Reading a nanobody interface, change by change

The starting design is a 117-residue nanobody that sits against a mostly helical patch of a DUF982 domain-containing protein from Mesorhizobium. Every structure and outcome here comes from a model's prediction, and none from an experiment.

Target: MTLARCRKVARPTGAHHGPSNLHPSSARLPPTHWFSPPVPVSGEQTGMTHMVNTVEAASEHLLQWTKRGPKWNQAVRACMAALADQATPQEVRRCFRLAAMEEGKLVGAAEKA

Starting nanobody: QVQLVESGGGLVQPGGSLRLSCAASRSISDALVMGWYRQAPGKERESVASHLLGGIIYYADSVKGRFTISRDNAKNTVYLQMNSLKPEDTAVYYCTTLYADEEPSSWGQGTQVTVSS

Folding the sequences together gives this model.
């Protein structure tokens, strides 16, 4: 239940009733930990946006980041739990988005800080 | 808290090699993240190499092909093998870990690497 703290955001999710795992090519890359909608994050190159939609990709971005604050810690724990099938990929999405905001990498976060 | 002690830094000429070690006070076999950061004078700290439990590994573009992160669980030690060193690699190198029950992450005191002729 340590992942529950990433769910404190009261927001409607009804516009998106579940993970959209409609990627026909996912059969060749056996990540089973997809989430939707993707989280847009900036890469090392200016202007490059990565649309992160798997736990595995989120983990790779987390390891690149430098602040490693509380939201980063929570996102790493969520990724590990999800890779062990002990949390959902959607829980990872929530934690990863908060970690991206903490790192200053979230694209289109609306400058509400 | 986990204590981390870096060693293996020093002065080396360009093109040389060093191997950094990070000894942990706790078993590293279940650490969620183990990694190396560096900070050069006047610059922000940057992630150099990190290893997520389960096999995901990150290397900064500036070190890919030259640096290798590895670990020895029996010795509770994380390594950073640094080959083909350049003056731009000059920095204090820090070891970091995160365990499932740890908050905040653990950081070592750092070891100086200086690459110059």
């Amino acid at each position: 239940m340590t992942l529950a703290r990433c769910r404190k955001v009261a927001r409607p999710t009804g516009a998106h009733h579940g993970p959209s795992n409609l990627h026909p090519s996912s059969a060749r890359l056996p990540p089973t930990h997809w989430f939707s909608p993707p989280v847009p994050v900036s890469g090392e190159q200016t202007g490059m946006t990565h649309m992160v939609n798997t736990v595995e990709a989120a983990s790779e971005h987390l390891l690149q980041w430098t602040k490693r604050g509380p939201k980063w810690n929570q996102a790493v724990r969520a990724c590990m739990a999800a890779l062990a099938d002990q949390a959902t990929p959607q829980e990872v999405r929530r934690c990863f988005r908060l970690a991206a905001m903490e790192e200053g990498k979230l694209v289109g976060a609306a400058e509400k800080a | 808290q986990v204590q981390l002690v870096e060693s293996g830094g020093g002065l080396v000429q360009p093109g040389g090699s060093l191997r950094l070690s990070c000894a942990a006070s706790r078993s590293i076999s279940d650490a969620l993240v183990m990694g190396w950061y560096r900070q050069a004078p006047g610059k922000e700290r940057e992630s150099v190499a990190s290893h997520l439990l389960g096999g995901i590994i990150y290397y900064a573009d500036s070190v890919k092909g030259r640096f290798t992160i590895s670990r020895d669980n029996a010795k509770n030690t994380v390594y950073l093998q640094m080959n083909s060193l350049k003056p731009e690699d000059t920095a204090v190198y820090y070891c970091t870990t995160l365990y499932a029950d740890e908050e905040p992450s653990s950081w070592g005191q750092g070891t100086q690497v200086t690459v110059s002729s």

Residues are numbered sequentially along each chain, not by an antibody scheme. Of the binder's three loops, CDR1 rests Leu32 and Val33 against the target's Leu63, Trp72, Val76 and Met80. CDR2 runs from the target's Glu56 to Gln64 and reaches Met80, while CDR3 meets its Trp72, Asn73, Val76 and Arg77. In the binder's framework, Tyr37 hydrogen-bonds to the target's Arg68, and Ser47 to the backbone of its Leu63. Each design below alters the best design so far and is compared with it.

1. What does Tyr58Trp + Ser105Arg do? Predicted affinity is lower. In CDR2, Trp58 still lies against the target's Leu63 and Gln64 but loses tyrosine's hydrogen bond to Glu44. In CDR3, Arg105 bonds to the backbone of the target's Arg68, yet brings two positive charges together, which may offset that gain.

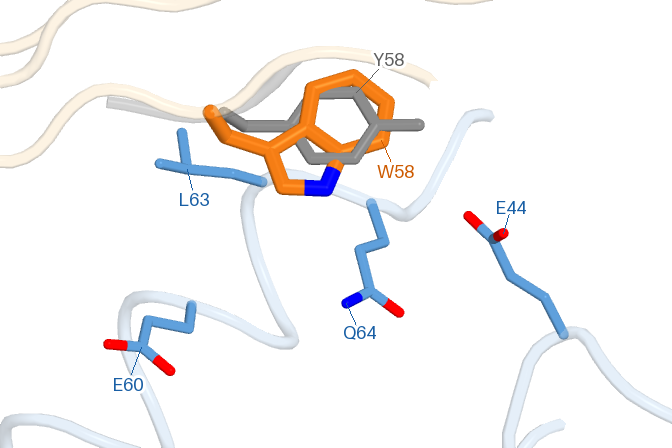
Tyr58Trp near the target's Glu44, Leu63 and Gln64, with the old binder laid onto the new pose, the old side chain gray, the new orange and target residues blue. Here and below, any dashes link polar atoms that lie close in one sampled model; some don't hold up in repeat predictions, and the text doesn't count them.

2. How does Thr96Val + Leu98Asn, in CDR3, fare? It performs about the same in silico and is not kept. Position 96 only grazes the target's Arg68 either way. Asn98 gives up leucine's contact with the target's Asn73 and Val76, keeps Trp72 and hydrogen-bonds to Arg68, perhaps an even trade.

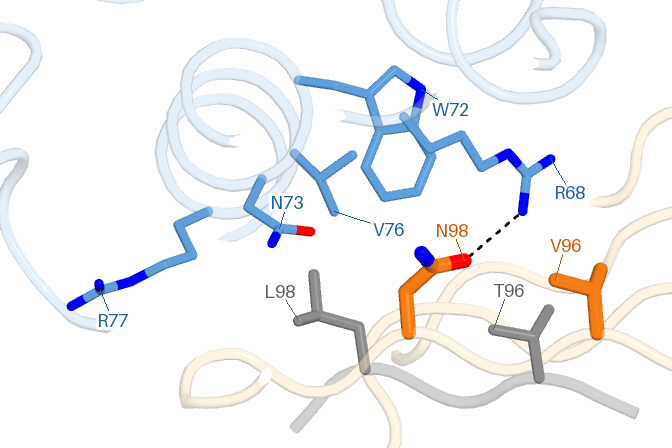
Leu98Asn + Thr96Val with the target's Arg68, Trp72, Asn73 and Val76.

3. What comes of Leu32Met + Ser50Glu? The pair is computed to be unfavorable. Leu32 had covered the target's Val76 and Met80, while Ser50, in CDR2, touched Leu63 and bonded to Arg68. The new design cannot be placed reliably, so any explanation is tentative, but glutamate may be too large or too charged beside the target's Leu63.

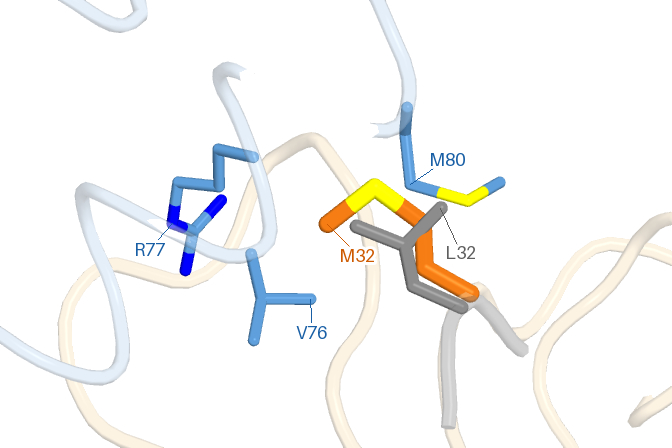
Leu32Met with the target's Val76, Arg77 and Met80.

4. Does Ala100Pro + Ser105Ala make a difference? Predicted binding is essentially unchanged, and the starting design stays. In CDR3, position 100 hydrogen-bonds to the target's Arg77 through its backbone, and proline preserves that bond. Ala105 sheds only serine's faint contacts with the target's Arg68, Trp72 and Asn73.

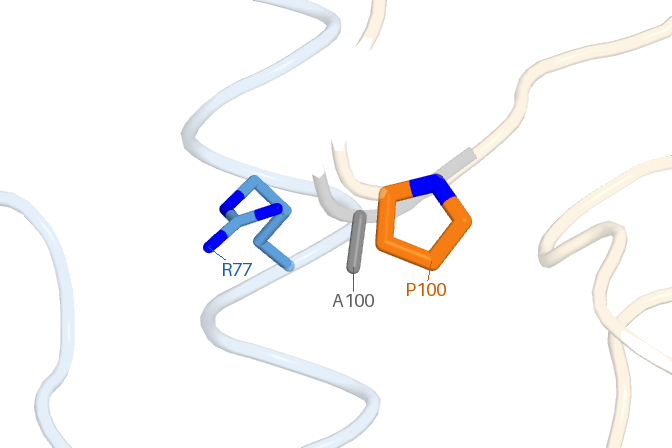
Ala100Pro with the target's Arg77.

5. And Leu98Arg + Ala100Thr? This is predicted to diminish binding sharply. Leu98 had lain against the target's Trp72, Asn73 and Val76, and Ala100 had bonded to Arg77. No trustworthy pose emerges, though a long, positive side chain plausibly fits poorly near the target's Arg68 and Arg77.

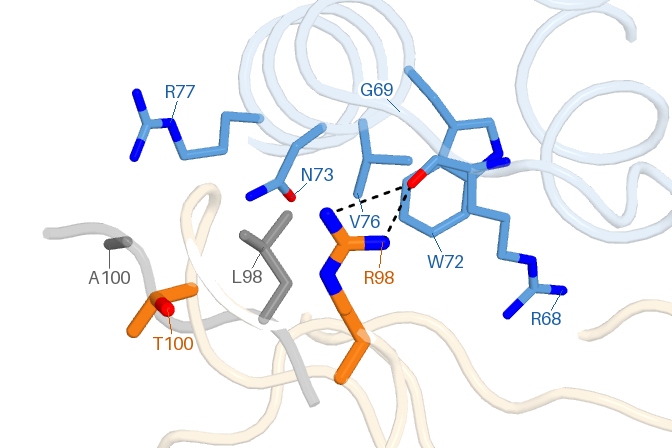
Leu98Arg + Ala100Thr with the target's Arg68, Trp72, Val76 and Arg77.

6. What follows from Gly54Pro + Ala100Pro? The design outperforms the start in silico and becomes the best design so far. In CDR2, Gly54 had no stable contact, whereas Pro54 brushes the target's Met80 and Leu83 and may stiffen the loop. Pro100 keeps the bond to the target's Arg77. Design 4 hints that Pro54 matters more, without isolating it.

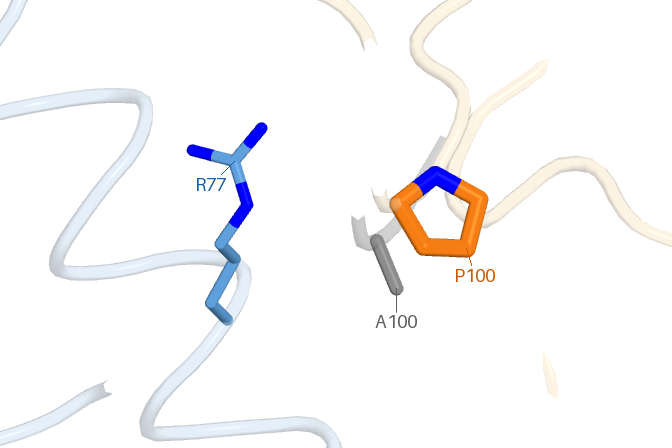
Ala100Pro with the target's Arg77.

7. How does Leu53Met + Tyr58Leu, in CDR2, compare? Predicted affinity is much lower. Met53 only skims the target's Met80, where leucine sat firmly. Leu58 loses the bond to the target's Glu44 but keeps Leu63 and Gln64 and adds Glu60. The looser fit at Met80 is one possible cause.

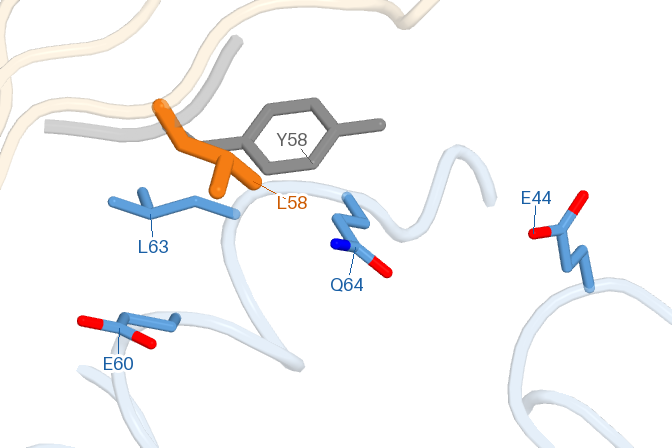
Tyr58Leu with the target's Glu44, Glu60, Leu63 and Gln64.

8. What about His51Gln + Tyr58Val? The computed result is about level, and neither change is kept. Position 51, in CDR2, remains at the fringe of the target's Leu63. Val58 meets the target's Glu60, Leu63 and Gln64 without bonding to Glu44, which suggests that bond is dispensable.

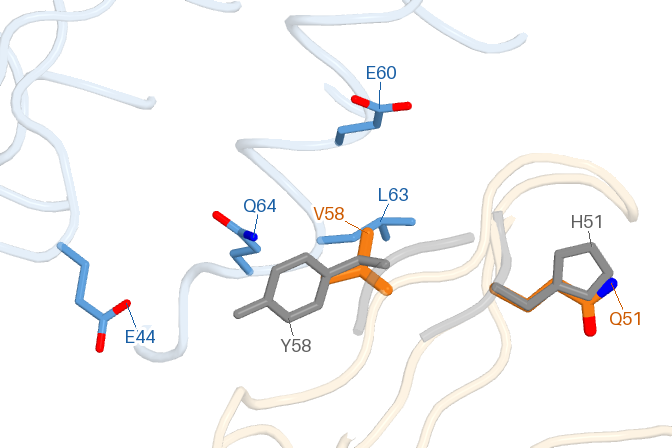
Tyr58Val + His51Gln with the target's Glu44, Glu60, Leu63 and Gln64.

9. Where does Leu32Ile + Ser105Glu lead? It is predicted to boost binding, and both changes join the two prolines. Ile32 retains the target's Met80 and trades Val76 for Arg77. Glu105, replacing a serine that scarcely made contact, lies against the target's Trp72 and forms a salt bridge with Arg68. Charge pairing would fit the results with arginine and alanine here, though Ile32 may contribute.

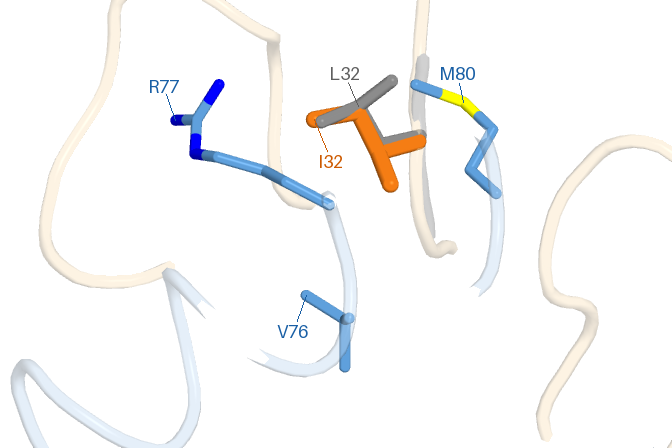
Leu32Ile near the target's Val76, Arg77 and Met80, with the old binder laid onto the new pose.

10. What is the effect of Ile32Glu + Leu53Thr? The design underperforms in silico. Glu32 keeps isoleucine's contacts and adds a salt bridge to the target's Arg77, and Thr53 still touches Met80. Both put polar groups against that greasy methionine, which may cost more than the bridge returns.

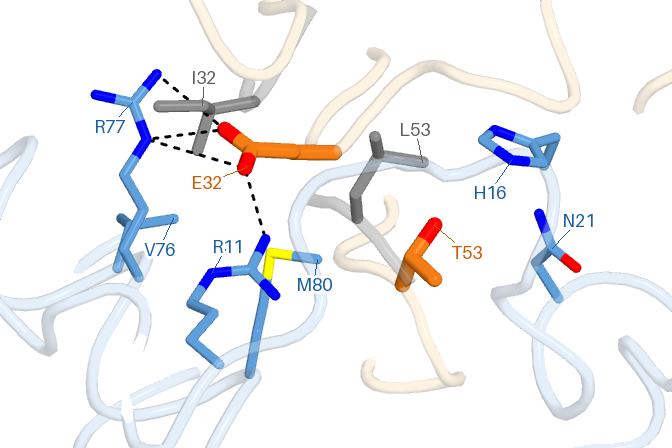
Ile32Glu + Leu53Thr with the target's Val76, Arg77 and Met80.

11. How does CDR2 take Leu53Ile + Ile56Gln? The pair is computed to be strongly unfavorable. Ile53 largely slips off the target's Met80. Gln56 keeps the target's Glu56 and Ser59 but loses Leu83, as does the binder's Pro54. Thinner cover of this hydrophobic patch is a likely reason.

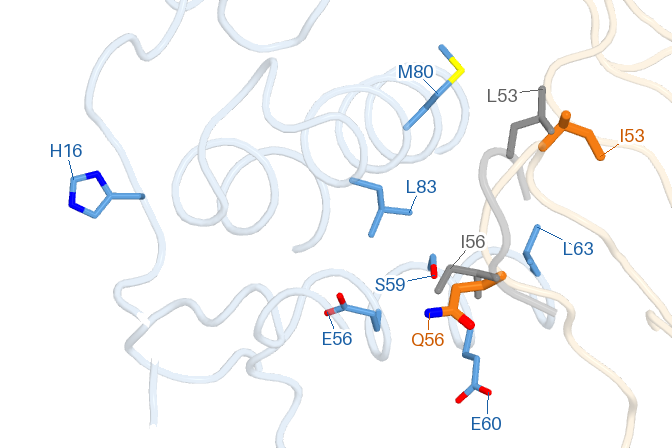
Ile56Gln + Leu53Ile with the target's Glu56, Ser59, Met80 and Leu83.

12. What happens with Ser50Arg + Pro100Tyr? Predicted affinity falls steeply. Arg50 touches the target's Leu63, as serine did. Tyr100 keeps the backbone bond to the target's Arg77 and adds Arg11, Pro12 and Met80. Those gains don't explain the drop, but the binder's Leu52 and Glu103 lose contacts, so the added bulk may disturb the fit.

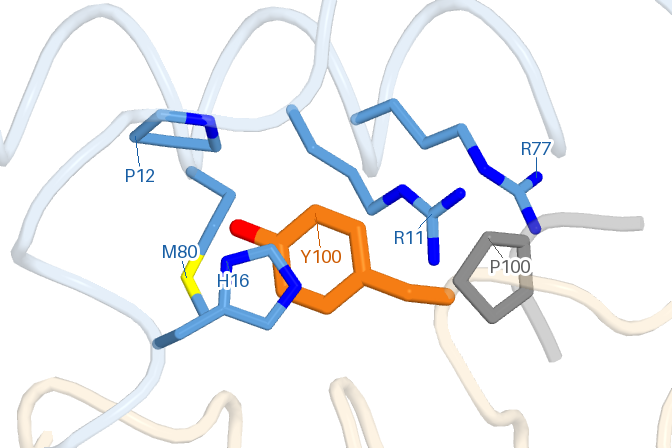
Pro100Tyr with the target's Arg11, Pro12, Arg77 and Met80.

13. And Ser50Lys + Ile56Leu? This design underperforms badly in silico. Ser50 had sat beside the target's Leu63, and Ile56 against its Glu56, Ser59 and Leu83. The new pose is too uncertain to read, but every long, charged replacement at 50 has accompanied a loss, suggesting a tight space.

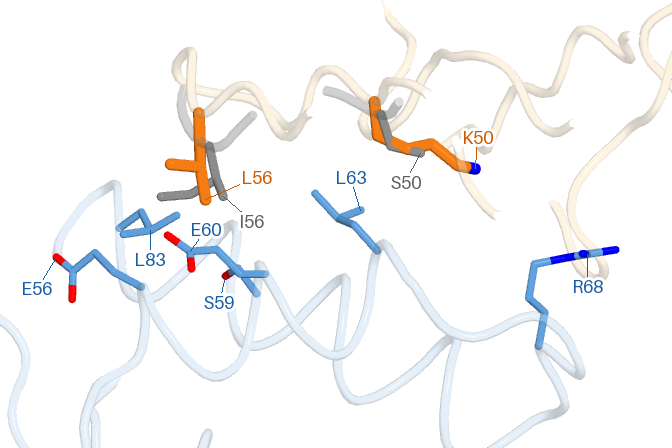
Ile56Leu + Ser50Lys with the target's Glu56, Ser59, Leu63 and Leu83.

14. What does Leu52Ile + Tyr58Ser bring? It is predicted to diminish binding greatly. Both CDR2 positions keep the target's Leu63, but Ile52 loses Ser59 and Ser58 loses Gln64, while the binder's Ile56 leaves the target's Leu83. A new backbone bond from the binder's Tyr59 to the target's Gln64 apparently cannot compensate.

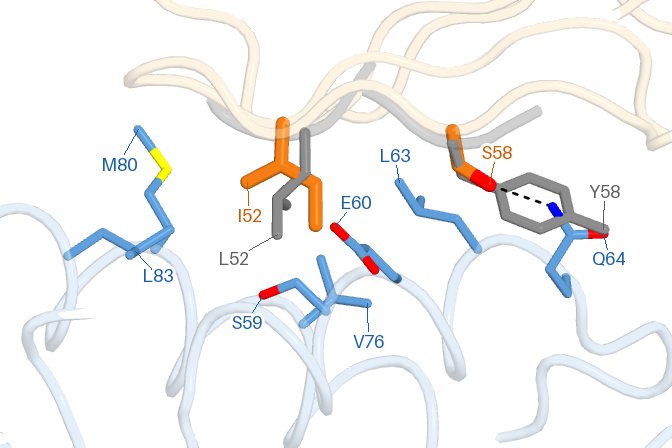
Leu52Ile + Tyr58Ser with the target's Ser59, Leu63, Gln64 and Leu83.

15. How does Tyr58Thr + Pro100Glu turn out? It is computed to be unfavorable. Thr58 keeps tyrosine's contacts with the target's Leu63 and Gln64, and Glu100 keeps the backbone bond to Arg77 without forming a salt bridge. The contacts leave this result unexplained.

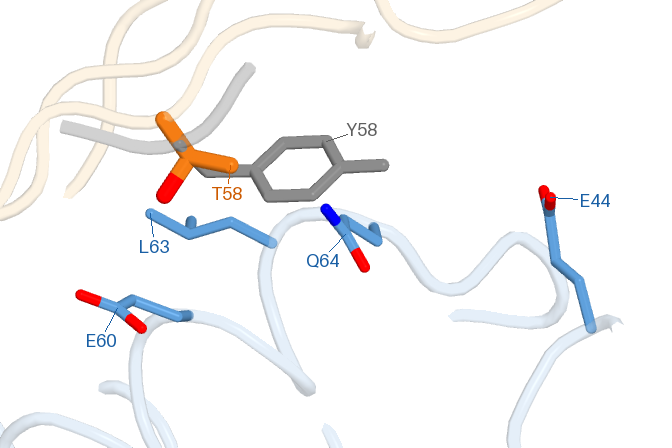
Tyr58Thr with the target's Glu44, Glu60, Leu63 and Gln64.

16. What of Leu52Val + Tyr99Phe? Predicted affinity is far lower. Position 99, in CDR3, stays marginal to the target's Arg77. Val52 holds the target's Leu63 but misses Ser59, and the binder's Val33 and Ile56 lose the target's Val76 and Leu83, respectively. As with isoleucine, branching near the backbone may not reproduce leucine's reach.

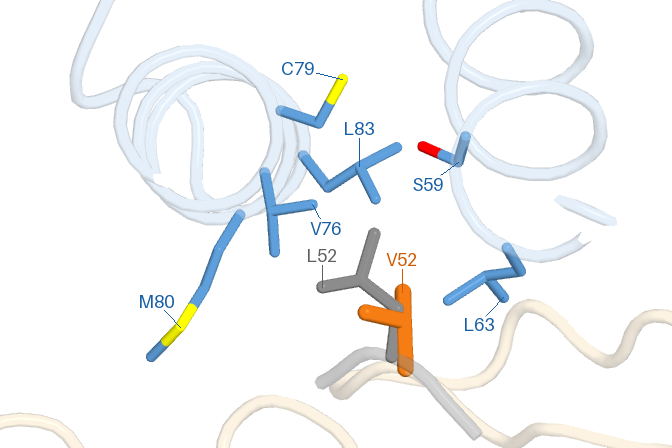
Leu52Val with the target's Ser59, Leu63, Val76 and Leu83.

17. What results from Leu52Val + Leu53Tyr? The design underperforms by a wide margin in silico. The two leucines had covered the target's Ser59, Leu63 and Met80, and without them the model finds no dependable placement. Their shapes seem to matter, though the blame cannot be divided.

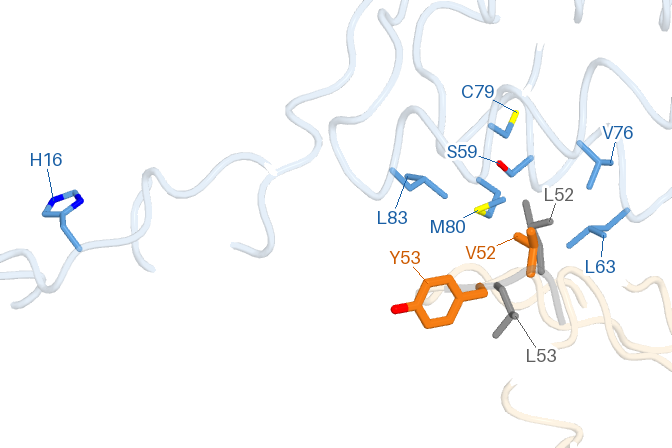
Leu52Val + Leu53Tyr with the target's Ser59, Leu63 and Met80.

18. How does Gly55Trp + Pro104Arg perform? It is predicted to boost binding, and both changes are kept. Neither old residue had a stable contact. Trp55, in CDR2, lays its rings against the target's Pro30 and Leu83, plausibly extending the hydrophobic interface. In CDR3, Arg104 just brushes the target's Asn73, to which the binder's Glu103 gains a backbone bond. The binder's Tyr37 loses its bond to the target's Trp65.

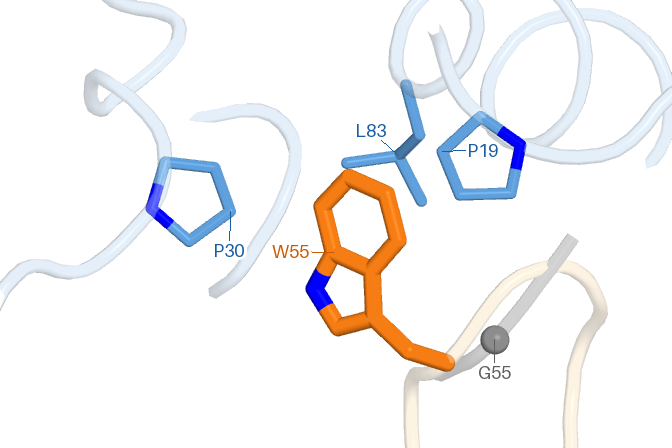
Gly55Trp with the target's Pro19, Pro30 and Leu83.

Design 18 is the best overall, carrying Leu32Ile + Gly54Pro + Gly55Trp + Ala100Pro + Pro104Arg + Ser105Glu. Its interface is modelled with confidence, and it far outperforms the start in silico.

Final nanobody: QVQLVESGGGLVQPGGSLRLSCAASRSISDAIVMGWYRQAPGKERESVASHLLPWIIYYADSVKGRFTISRDNAKNTVYLQMNSLKPEDTAVYYCTTLYPDEERESWGQGTQVTVSS

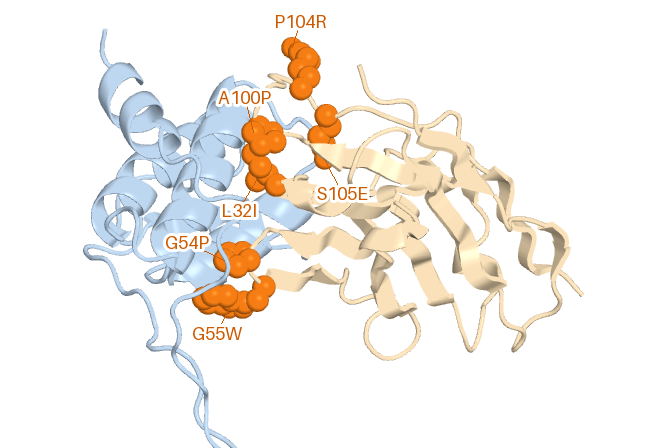
The final complex, with the target pale blue, the binder pale orange and side chains that differ from the start as orange spheres.

What does this target want from a binder? The predictions favor well-fitted hydrophobic cover of its Leu63, Val76, Met80 and Leu83. The binder supplies this through Ile32, Val33, Leu52, Leu53 and Ile56, with Pro54 and Trp55 extending the patch and Tyr58 lying over the target's Leu63 and Gln64. They also favor polar partners for the target's arginines: Tyr37 and an acidic residue at 105 for Arg68, and backbone bonds from Pro100 and Glu102 for Arg77. Binder position 50 appears to need a small side chain.

Since the changes came in pairs, the warnings are inferences. The predictions argue against replacing the binder's Leu52, Leu53 or Ile56, even with similar residues, and against long, charged side chains at 50 or arginine at 98 or 105. They also caution against giving up hydrophobic character beside the target's Met80 for an extra salt bridge.